# Reshaping a minibinder against a gamma-glutamylcyclotransferase family protein

The surface this binder covers is made largely of loops, with contributions from helices and strands. It offers exposed leucines and aromatic rings, mixed with polar and charged side chains. It belongs to a gamma-glutamylcyclotransferase family protein from an Opitutae bacterium, and the binder is an 89-residue helical miniprotein.

Target sequence: MTEDKYPAKVFVYGTLKRGGSNHDVMVRAGGKFLCEAKSVELRKLIVTHLPFLCDGHAPNGYQVEGEIFEIPDEHGLDKIDTLEGNGSFYQRRLDYFIELDAPNEHTAWVYYIIREMDGEPRKSF

Starting binder sequence: MTEEEEKVLDFAAMLKNGVLIMKSFLEMELSPEMKEQVLKEVNDLEEAKNRFLKEHSADLELIKKRAKERGTTLEEVKELERRVKEKVQ

Structure prediction before any mutation:
Amino acid sequence: MTEDKYPAKVFVYGTLKRGGSNHDVMVRAGGKFLCEAKSVELRKLIVTHLPFLCDGHAPNGYQVEGEIFEIPDEHGLDKIDTLEGNGSFYQRRLDYFIELDAPNEHTAWVYYIIREMDGEPRKSF
Amino acid sequence: MTEEEEKVLDFAAMLKNGVLIMKSFLEMELSPEMKEQVLKEVNDLEEAKNRFLKEHSADLELIKKRAKERGTTLEEVKELERRVKEKVQ
């Protein structure tokens, strides 16, 4: 059923977080805060004025910290995709996350920067 | 807020975010060829952003007014004001 795909979990690590400059887009998407979490895998997060999460295993990276929101429907997820330029600037993929203070694991969508990035890896934005 | 008003805000956010993304690439060490390409993309996107914001400045102000007049919750009003300020700057 198409309804089985929602609510969809989205892990965010930048401006969409609570208090972030684009959190209003998350609110308009109908996003409901679920938990604070970190990536299960070591990932490279490069931070300039904005955070860029690189896909692929990064031995010198971190379990990148962020927040998981539940998005109620496709219309909401489309708003997030639009903001992130999914398929152009970033690419949305499923990945695995674990809550910061609990053993709970989640599969959630996350936006990886399409371009290759170099720089000092960080744990969070 | 109407669907039309949301589309204006969504597009403004996307344009501003896209410009910031492309400008952030310039802070990386890039080959001269790649830097020239990124600069062109930044300029094109920034021009599109500025044109959109100029054309819709009255709409953005009206969205803020309508939210306030309809008794939009304090949280929603604060969020709209934050978004408008960010998107116009």
């Amino acid at each position: 059923m198409t309804e089985d795909k929602y609510p969809a979990k989205v892990f965010v690590y930048g401006t969409l977080k609570r208090g972030g400059s684009n959190h209003d887009v998350m609110v308009r998407a109908g996003g409901k805060f679920l938990c604070e979490a970190k990536s299960v895998e070591l990932r490279k997060l490069i931070v300039t004025h904005l955070p860029f999460l690189c896909d692929g295993h990064a031995p010198n990276g971190y379990q990148v910290e962020g927040e998981i929101f539940e998005i109620p429907d496709e219309h909401g997820l489309d708003k997030i995709d639009t903001l992130e330029g999914n398929g152009s600037f970033y690419q949305r993929r499923l990945d695995y996350f674990i809550e910061l203070d609990a053993p709970n694991e989640h599969t959630a969508w996350v936006y990886y920067i399409i371009r290759e990035m170099d720089g000092e890896p960080r744990k969070s934005f | 807020m109407t669907e039309e008003e949301e589309k204006v805000l969504d597009f403004a956010a996307m344009l501003k975010n896209g410009v910031l993304i492309m400008k952030s690439f310039l802070e990386m060490e890039l080959s001269p060829e790649m830097k020239e390409q990124v600069l062109k993309e930044v300029n094109d996107l920034e021009e599109a952003k500025n044109r959109f914001l100029k054309e819709h400045s009255a709409d953005l102000e009206l969205i803020k007014k309508r939210a306030k007049e309809r008794g939009t919750t304090l949280e929603e009003v604060k969020e709209l004001e934050r978004r408008v300020k960010e998107k116009v700057q």

All structures are predictions, and every verdict on binding is computed from them rather than measured.

At the outset, the binder's first helix supplies most contacts, running from target R28 and K79, past L83 and L50, to F52 and M117. Each mutant is compared with the working design, the best so far. Changes are always in the binder, and because they come in groups, their individual effects remain inferences.

## E6->D + L9->M + E41->F

Binder E6 and E41 form salt bridges with target K79 and R115, respectively, while L9 grazes target R28. Predicted binding is about the same, and the starting design stays. In a shifted pose, D6 pairs with both R28 and K79, M9 lies against R28, and F41 has no lasting partner. Gains near R28 may offset the lost bridge.

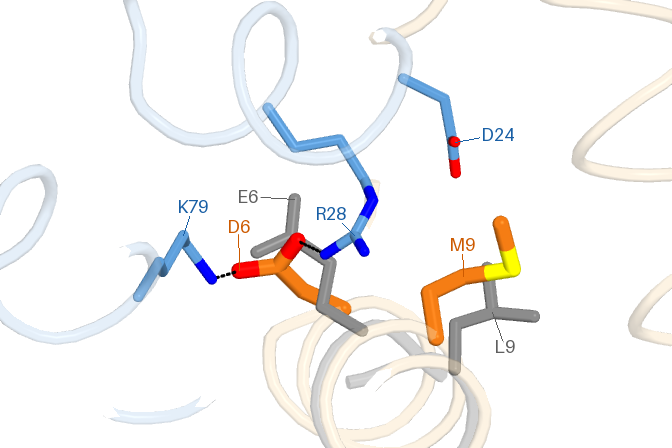
E6->D and L9->M near target D24, R28 and K79, with old side chains gray, new ones orange and target residues blue. Here and below, any dashes link polar atoms that lie close in one sampled model; only those that persist from model to model count as bonds in the text.

## E41->K + E79->R + R82->Y

Binder E41 pairs with target R115; binder E79 and R82, in the fourth helix, make no steady contact. This mutant ranks worse and has no reliable pose. Lysine would put a positive charge beside R115, a plausible cost, though the other changes could also matter.

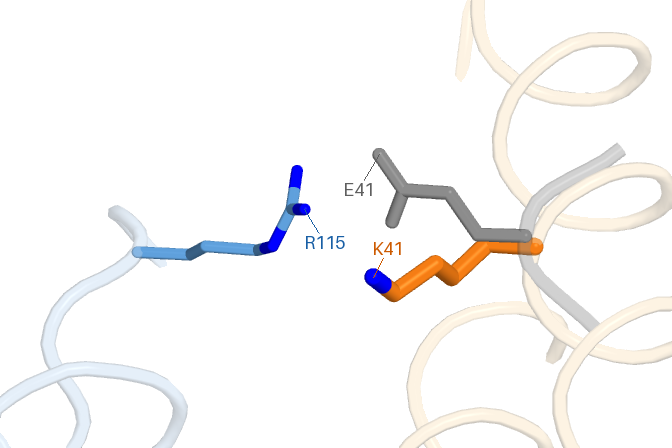
E41->K beside target R115, overlaid on the working design's pose.

## N17->W + I21->S

Binder N17 touches target L83 and hydrogen-bonds to its backbone, and I21 rests on target L50, F89 and Y90. The pair is predicted to diminish binding, leaving the binder's placement uncertain. Serine offers little to a hydrophobic patch, and tryptophan may be too bulky for the asparagine's place.

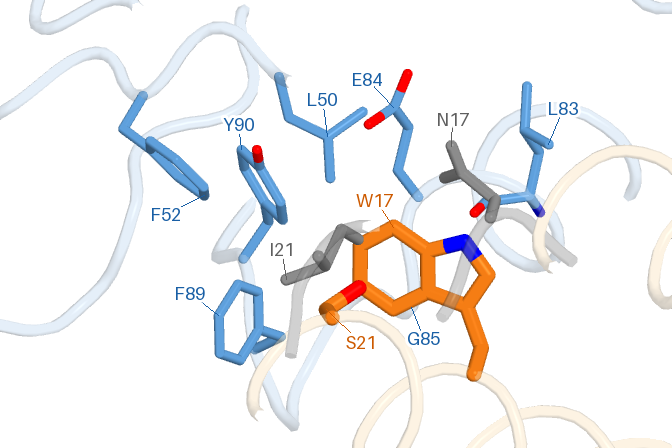
I21->S and N17->W among target L50, F52, L83, F89 and Y90.

## N17->Q + D44->S

Binder N17 holds the backbone of target L83, whereas D44 has no regular partner. Predicted binding is far stronger, and this becomes the working design.

The pose shifts: Q17 hydrogen-bonds to target N22 and lies against L50 and L83, while S44 only brushes target S88. Binder L20 and K23 gain target H49, although I21 leaves F89 and Y90. Glutamine's extra methylene probably lets it reach a polar partner while covering the leucines.

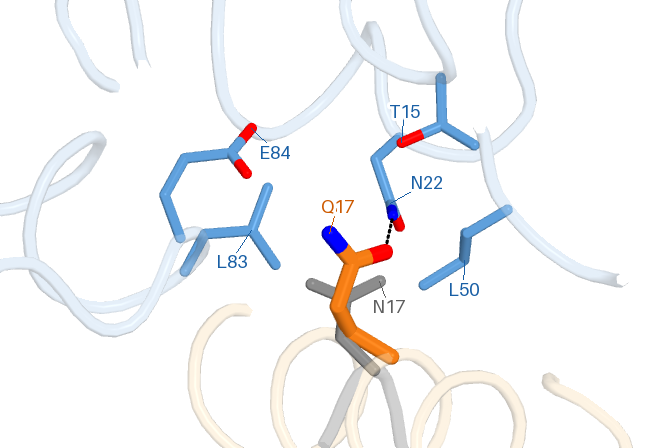
N17->Q with target T15, N22, L50, L83 and E84.

## M14->L + Q37->R

Binder M14 skims target T82 and L83, and Q37 sits against target F89 and R115. These changes are predicted to be very damaging, and no dependable pose emerges. Repulsion between the new arginine and R115 is one candidate; the branched leucine might also fit poorly.

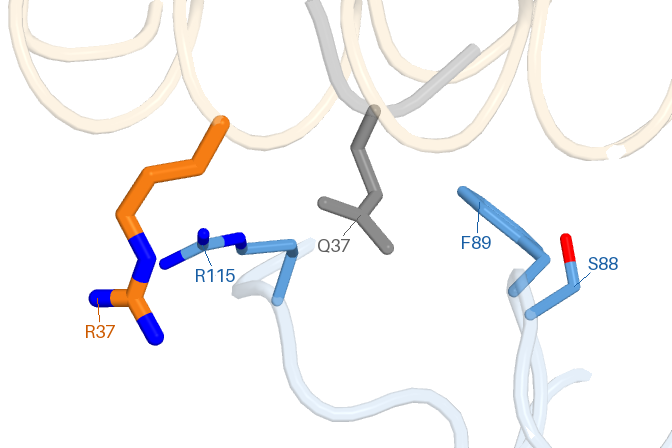
Q37->R near target S88, F89 and R115, overlaid on the working design's pose.

## I21->A + V38->I

Binder I21 now contacts target L50, with V38 just reaching target F89. The mutant ranks far worse and cannot be placed with confidence. Alanine, like serine earlier, shortens side chain 21, suggesting that this patch needs nonpolar bulk.

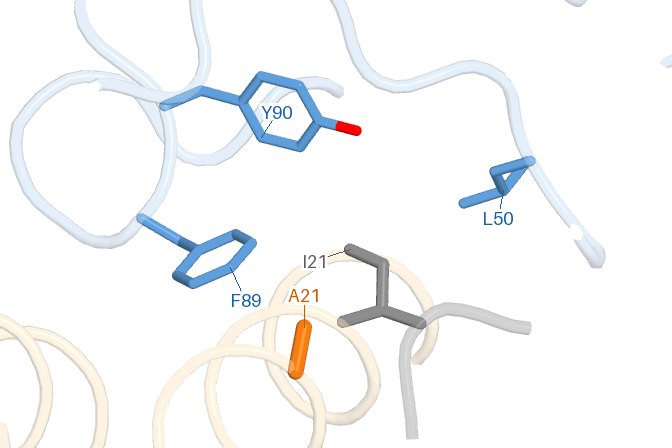
I21->A near target L50, F89 and Y90, overlaid on the working design's pose.

## I21->M + K23->L + L45->R

Binder I21 leans on target L50 and K23 on target H49; L45 has no consistent contact. Together the changes are predicted to boost binding, and all enter the working design.

M21 reaches target Y90, L23 keeps the H49 contact, and R45 grazes target L83. Flexible methionine may extend where branched isoleucine cannot, and leucine gives the histidine ring an uncharged neighbor.

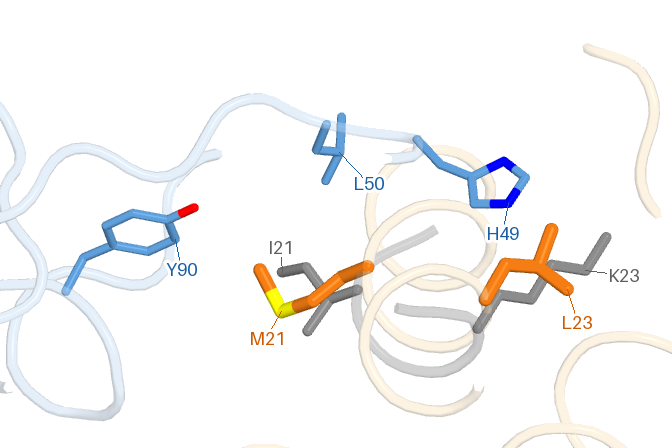
I21->M and K23->L with target H49, L50 and Y90.

## E33->L + V38->A + E41->D

Binder E33 and V38 lightly touch target R115 and F89, respectively. E41 now lies on F89, hydrogen-bonding to its backbone and to target S88. Predicted binding is much weaker.

None of the new side chains holds a contact, and the pose moves, taking binder F25, M34 and Q37 off F89. Uncovering that ring probably outweighs the polar contacts gained in the first helix.

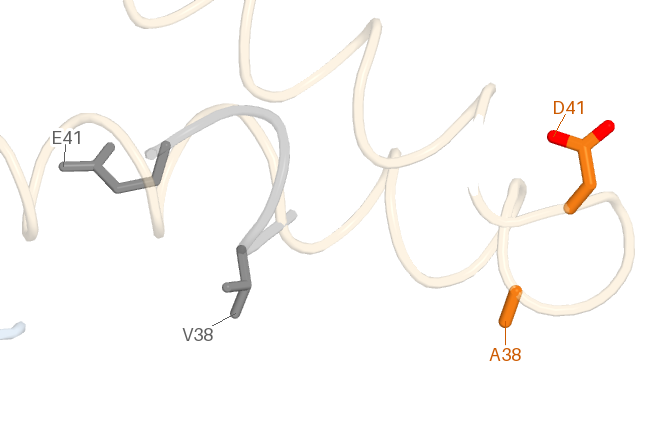
E41->D and V38->A, with the old binder overlaid on the new pose.

## E27->D + E41->A

Binder E27 touches and hydrogen-bonds to target H49, while E41 engages target S88 and F89. Shortening both is predicted to be tolerated, with no real gain, so the working design stands.

D27 keeps the hydrogen bond, and A41 still touches F89. The hydrogen bonds from E41 thus look dispensable, so their loss alone is unlikely to explain the previous mutant.

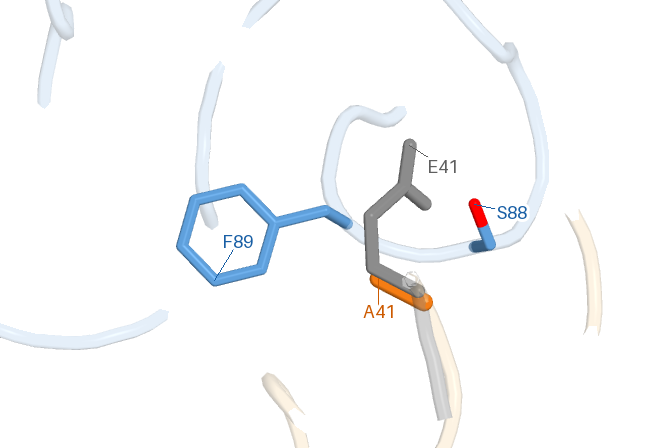
E41->A beside target S88 and F89.

## S24->A + M34->L + R70->H

Binder S24 hydrogen-bonds to target T48 and the H49 backbone and touches F52. Binder M34 spans target F89, R115 and M117. From the third helix, R70 hydrogen-bonds to target N22 and the S21 backbone and pairs with D24, despite nearby R28. The mutant is predicted to bind worse.

A24 retains only F52, L34 loses M117, and H70 contacts nothing steadily. The missing polar links are a likely cause.

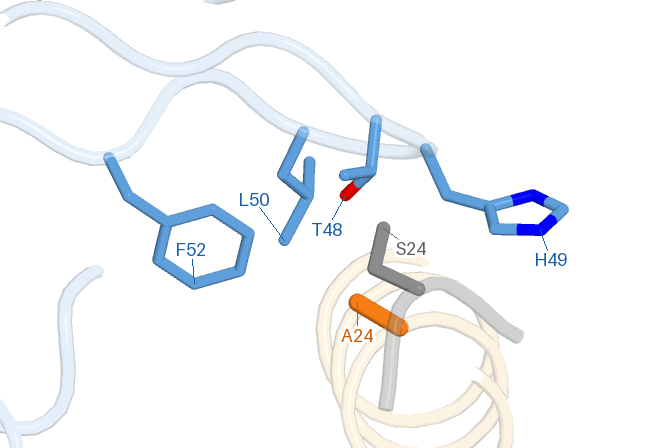
S24->A with target T48, H49, L50 and F52.

## L23->H + F25->Y

Binder L23 rests against target H49, and F25 against target F89. Predicted binding is far weaker, with no trustworthy pose. Both changes add polarity at nonpolar contacts, and burying polar groups without partners is costly.

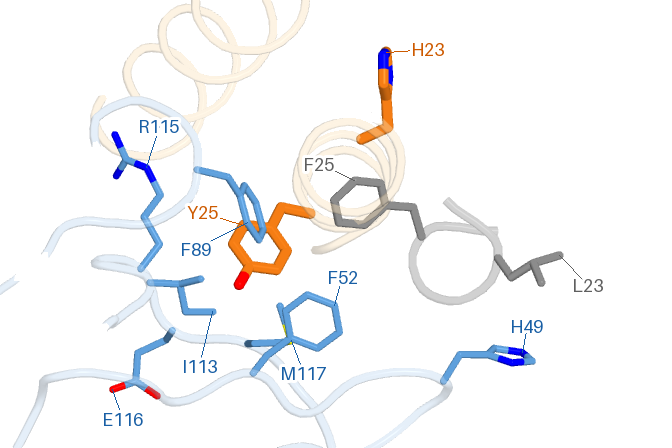
F25->Y and L23->H near target H49, F52, F89 and R115, overlaid on the working design's pose.

## L20->W + R70->H

Binder L20 covers target H49 and L50, while R70 links target S21, N22 and D24. This combination ranks worse.

W20 keeps the leucine's partners, but H70 again loses the arginine's, and binder M28 leaves target F52. The repeated decline suggests that histidine lacks the reach and charge needed at 70, though neither mutant tests it alone.

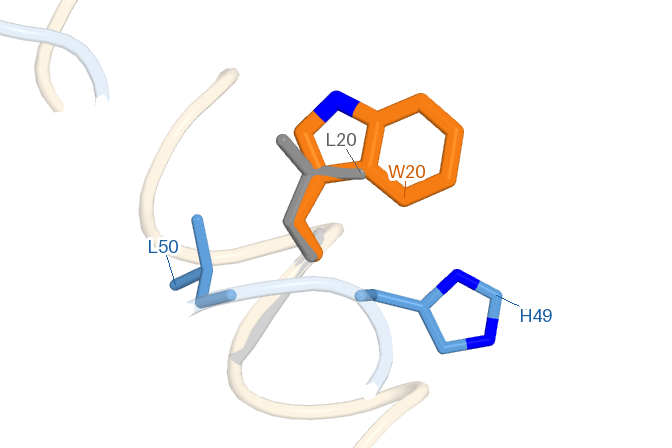
L20->W against target H49 and L50.

## L9->E + L23->K + R66->K

Binder L9 lies along target R28 and L23 along target H49; R66 has no stable partner. The changes are predicted to diminish binding sharply, and the pose is unresolved.

Glutamate beside arginine looks attractive, but it replaces a nonpolar contact. Lysine at 23 was present in earlier working designs, so that reversal may explain only part of the drop.

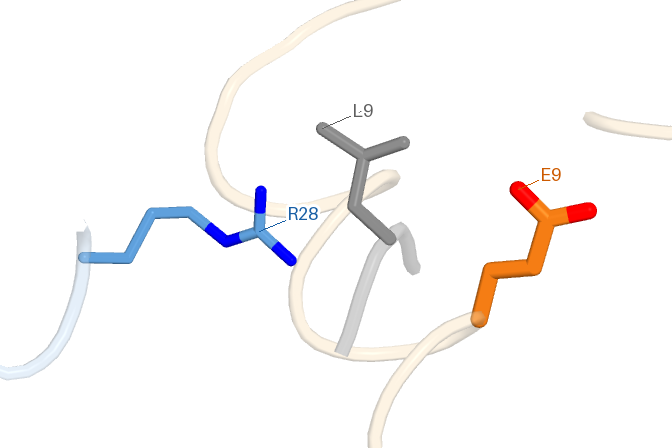
L9->E near target R28, overlaid on the working design's pose.

## E6->H + F25->H

Binder E6 touches target R28, and F25 meets target F89. The mutant is predicted to bind far worse and yields no convincing pose. Histidine removes a negative charge near R28 and makes a smaller, more polar partner for F89; either could hurt.

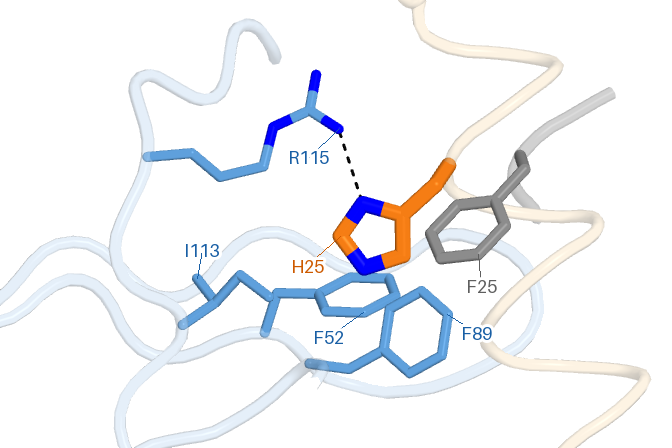
F25->H near target F52, F89, I113 and R115.

## E27->N + M28->W

Binder E27 hydrogen-bonds to target H49, and the loop residue M28 touches target F52 and M117. This mutant ranks much worse.

N27 trades H49 for target T48, and W28 trades F52 for target R115. As the pose shifts, binder M34 and Q37 leave target F89. The large indole may displace the binder, and losing the acid at 27 may contribute.

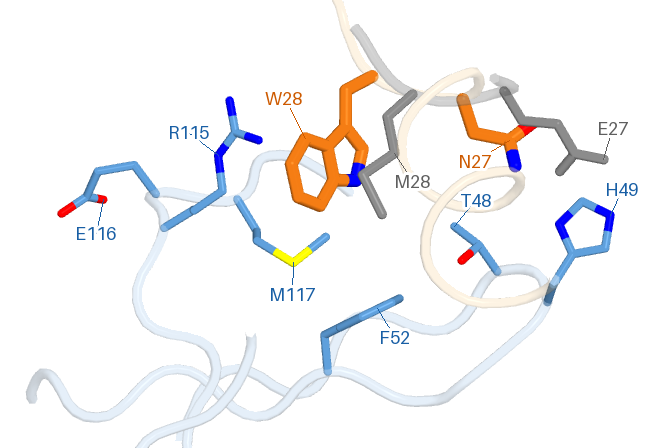
M28->W and E27->N with target T48, H49, F52, R115 and M117.

## Q17->V + F25->L

Binder Q17 hydrogen-bonds to target T15 and N22 and touches L50 and L83; F25 contacts target F89. Predicted binding is weaker.

V17 keeps only L83, while L25 still reaches F89. Binder M21 also loses target Y90. Valine has neither glutamine's length nor its amide, which probably matters, although the lost ring at 25 could too.

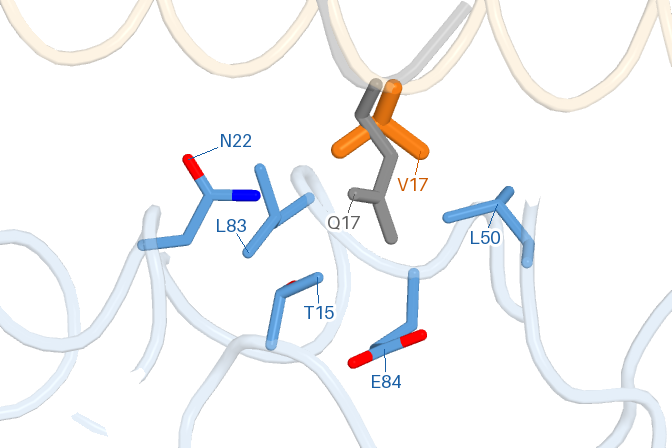
Q17->V with target T15, N22, L50, L83 and E84.

## E41->Y + A67->L

Binder E41 hydrogen-bonds to target S88 and the F89 backbone, while A67 makes no lasting contact. The pair is predicted to be advantageous and joins the working design.

Y41 lies against S88 and F89, and binder M21 adds target L50, F52 and F89. L67 finds no target partner. Fuller hydrophobic packing is the likely benefit. Phenylalanine at 41 made no steady contact in an earlier pose, so a ring alone may not suffice.

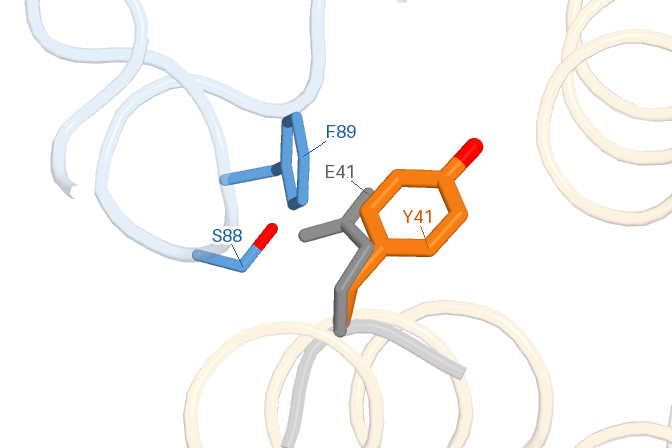
E41->Y against target S88 and F89.

## L9->F + E27->K

Binder L9 contacts target R28, and E27 hydrogen-bonds to target H49. These changes are predicted to be damaging.

F9 spreads across target D24, V25 and R28, but binder D10 loses its salt bridge to R28. K27 touches H49 without hydrogen-bonding, and binder Q37 leaves target S88 and F89. The extra packing apparently cannot repay these losses.

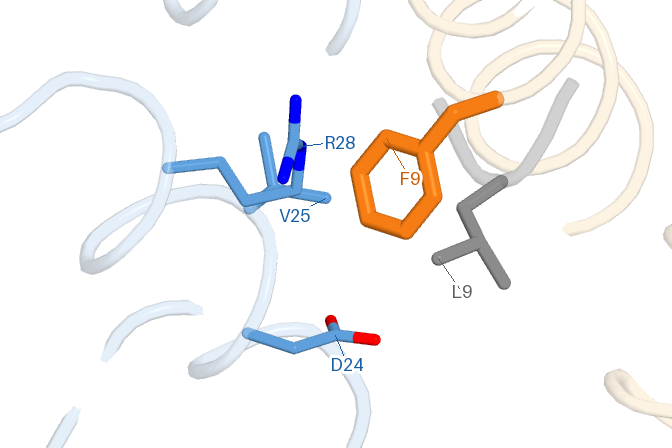
L9->F beside target D24, V25 and R28.

## E6->R + L9->Q

Binder E6 and L9 both lie against target R28. The mutant ranks worse.

R6 and Q9 keep that contact, and Q9 adds a hydrogen bond, but binder Q37 and R70 lose their bonds to the target backbone. Placing arginine beside arginine may be unfavorable, though the contacts do not fully explain the decline.

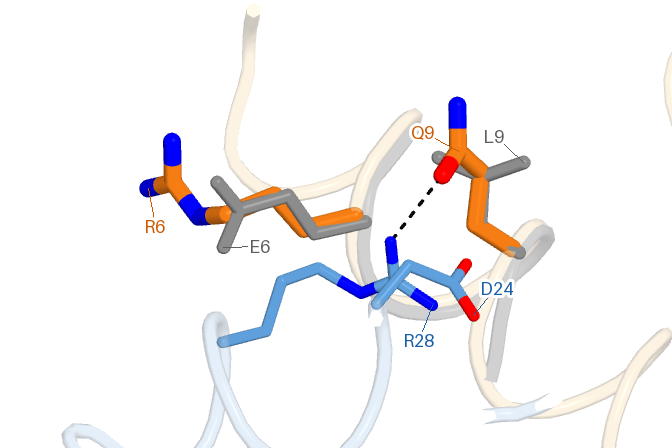
L9->Q and E6->R near target D24 and R28.

## The resulting design

The best design carries N17->Q + I21->M + K23->L + E41->Y + D44->S + L45->R + A67->L. It is predicted to bind far better than the start, with a confidently modelled interface.

Final binder sequence: MTEEEEKVLDFAAMLKQGVLMMLSFLEMELSPEMKEQVLKYVNSREEAKNRFLKEHSADLELIKKRLKERGTTLEEVKELERRVKEKVQ

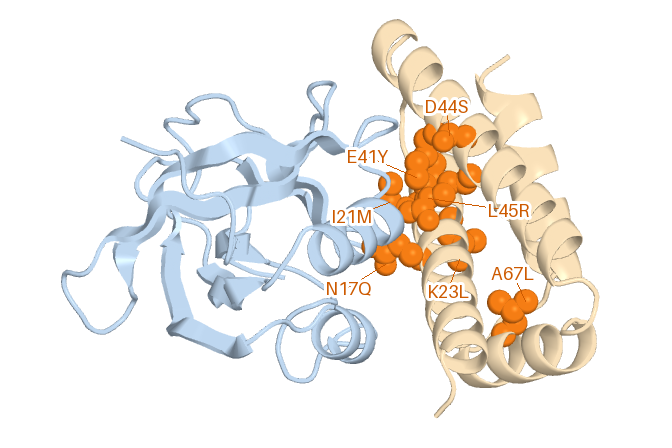
The final complex, with the target pale blue, the binder pale orange and changed side chains as orange spheres.

## What this target wants

The predictions favor nonpolar cover for target L50, F52, F89 and Y90. Binder M21 touches all of them, while F25, M34, Q37 and Y41 surround F89. Mutants with a small residue at 21 or any tested replacement of F25 rank worse, and losing F89 contacts repeatedly accompanies weaker predicted binding.

Around that patch, they favor polar groups of the right length: glutamine at binder 17 for target N22, serine at 24 for target T48 and the H49 backbone, an acid at 27 for H49, and arginine at 70 for target S21, N22 and D24. Leucines at binder 20 and 23 suit H49. Near target R28 and K79, the favored arrangement is acids at binder 6 and 10, with leucine or methionine at 9.

The predictions argue against positive charge facing target R28 or R115, and against tryptophan at binder 17 or 28. Since no change is tested alone, these preferences are strongest where several mutants agree.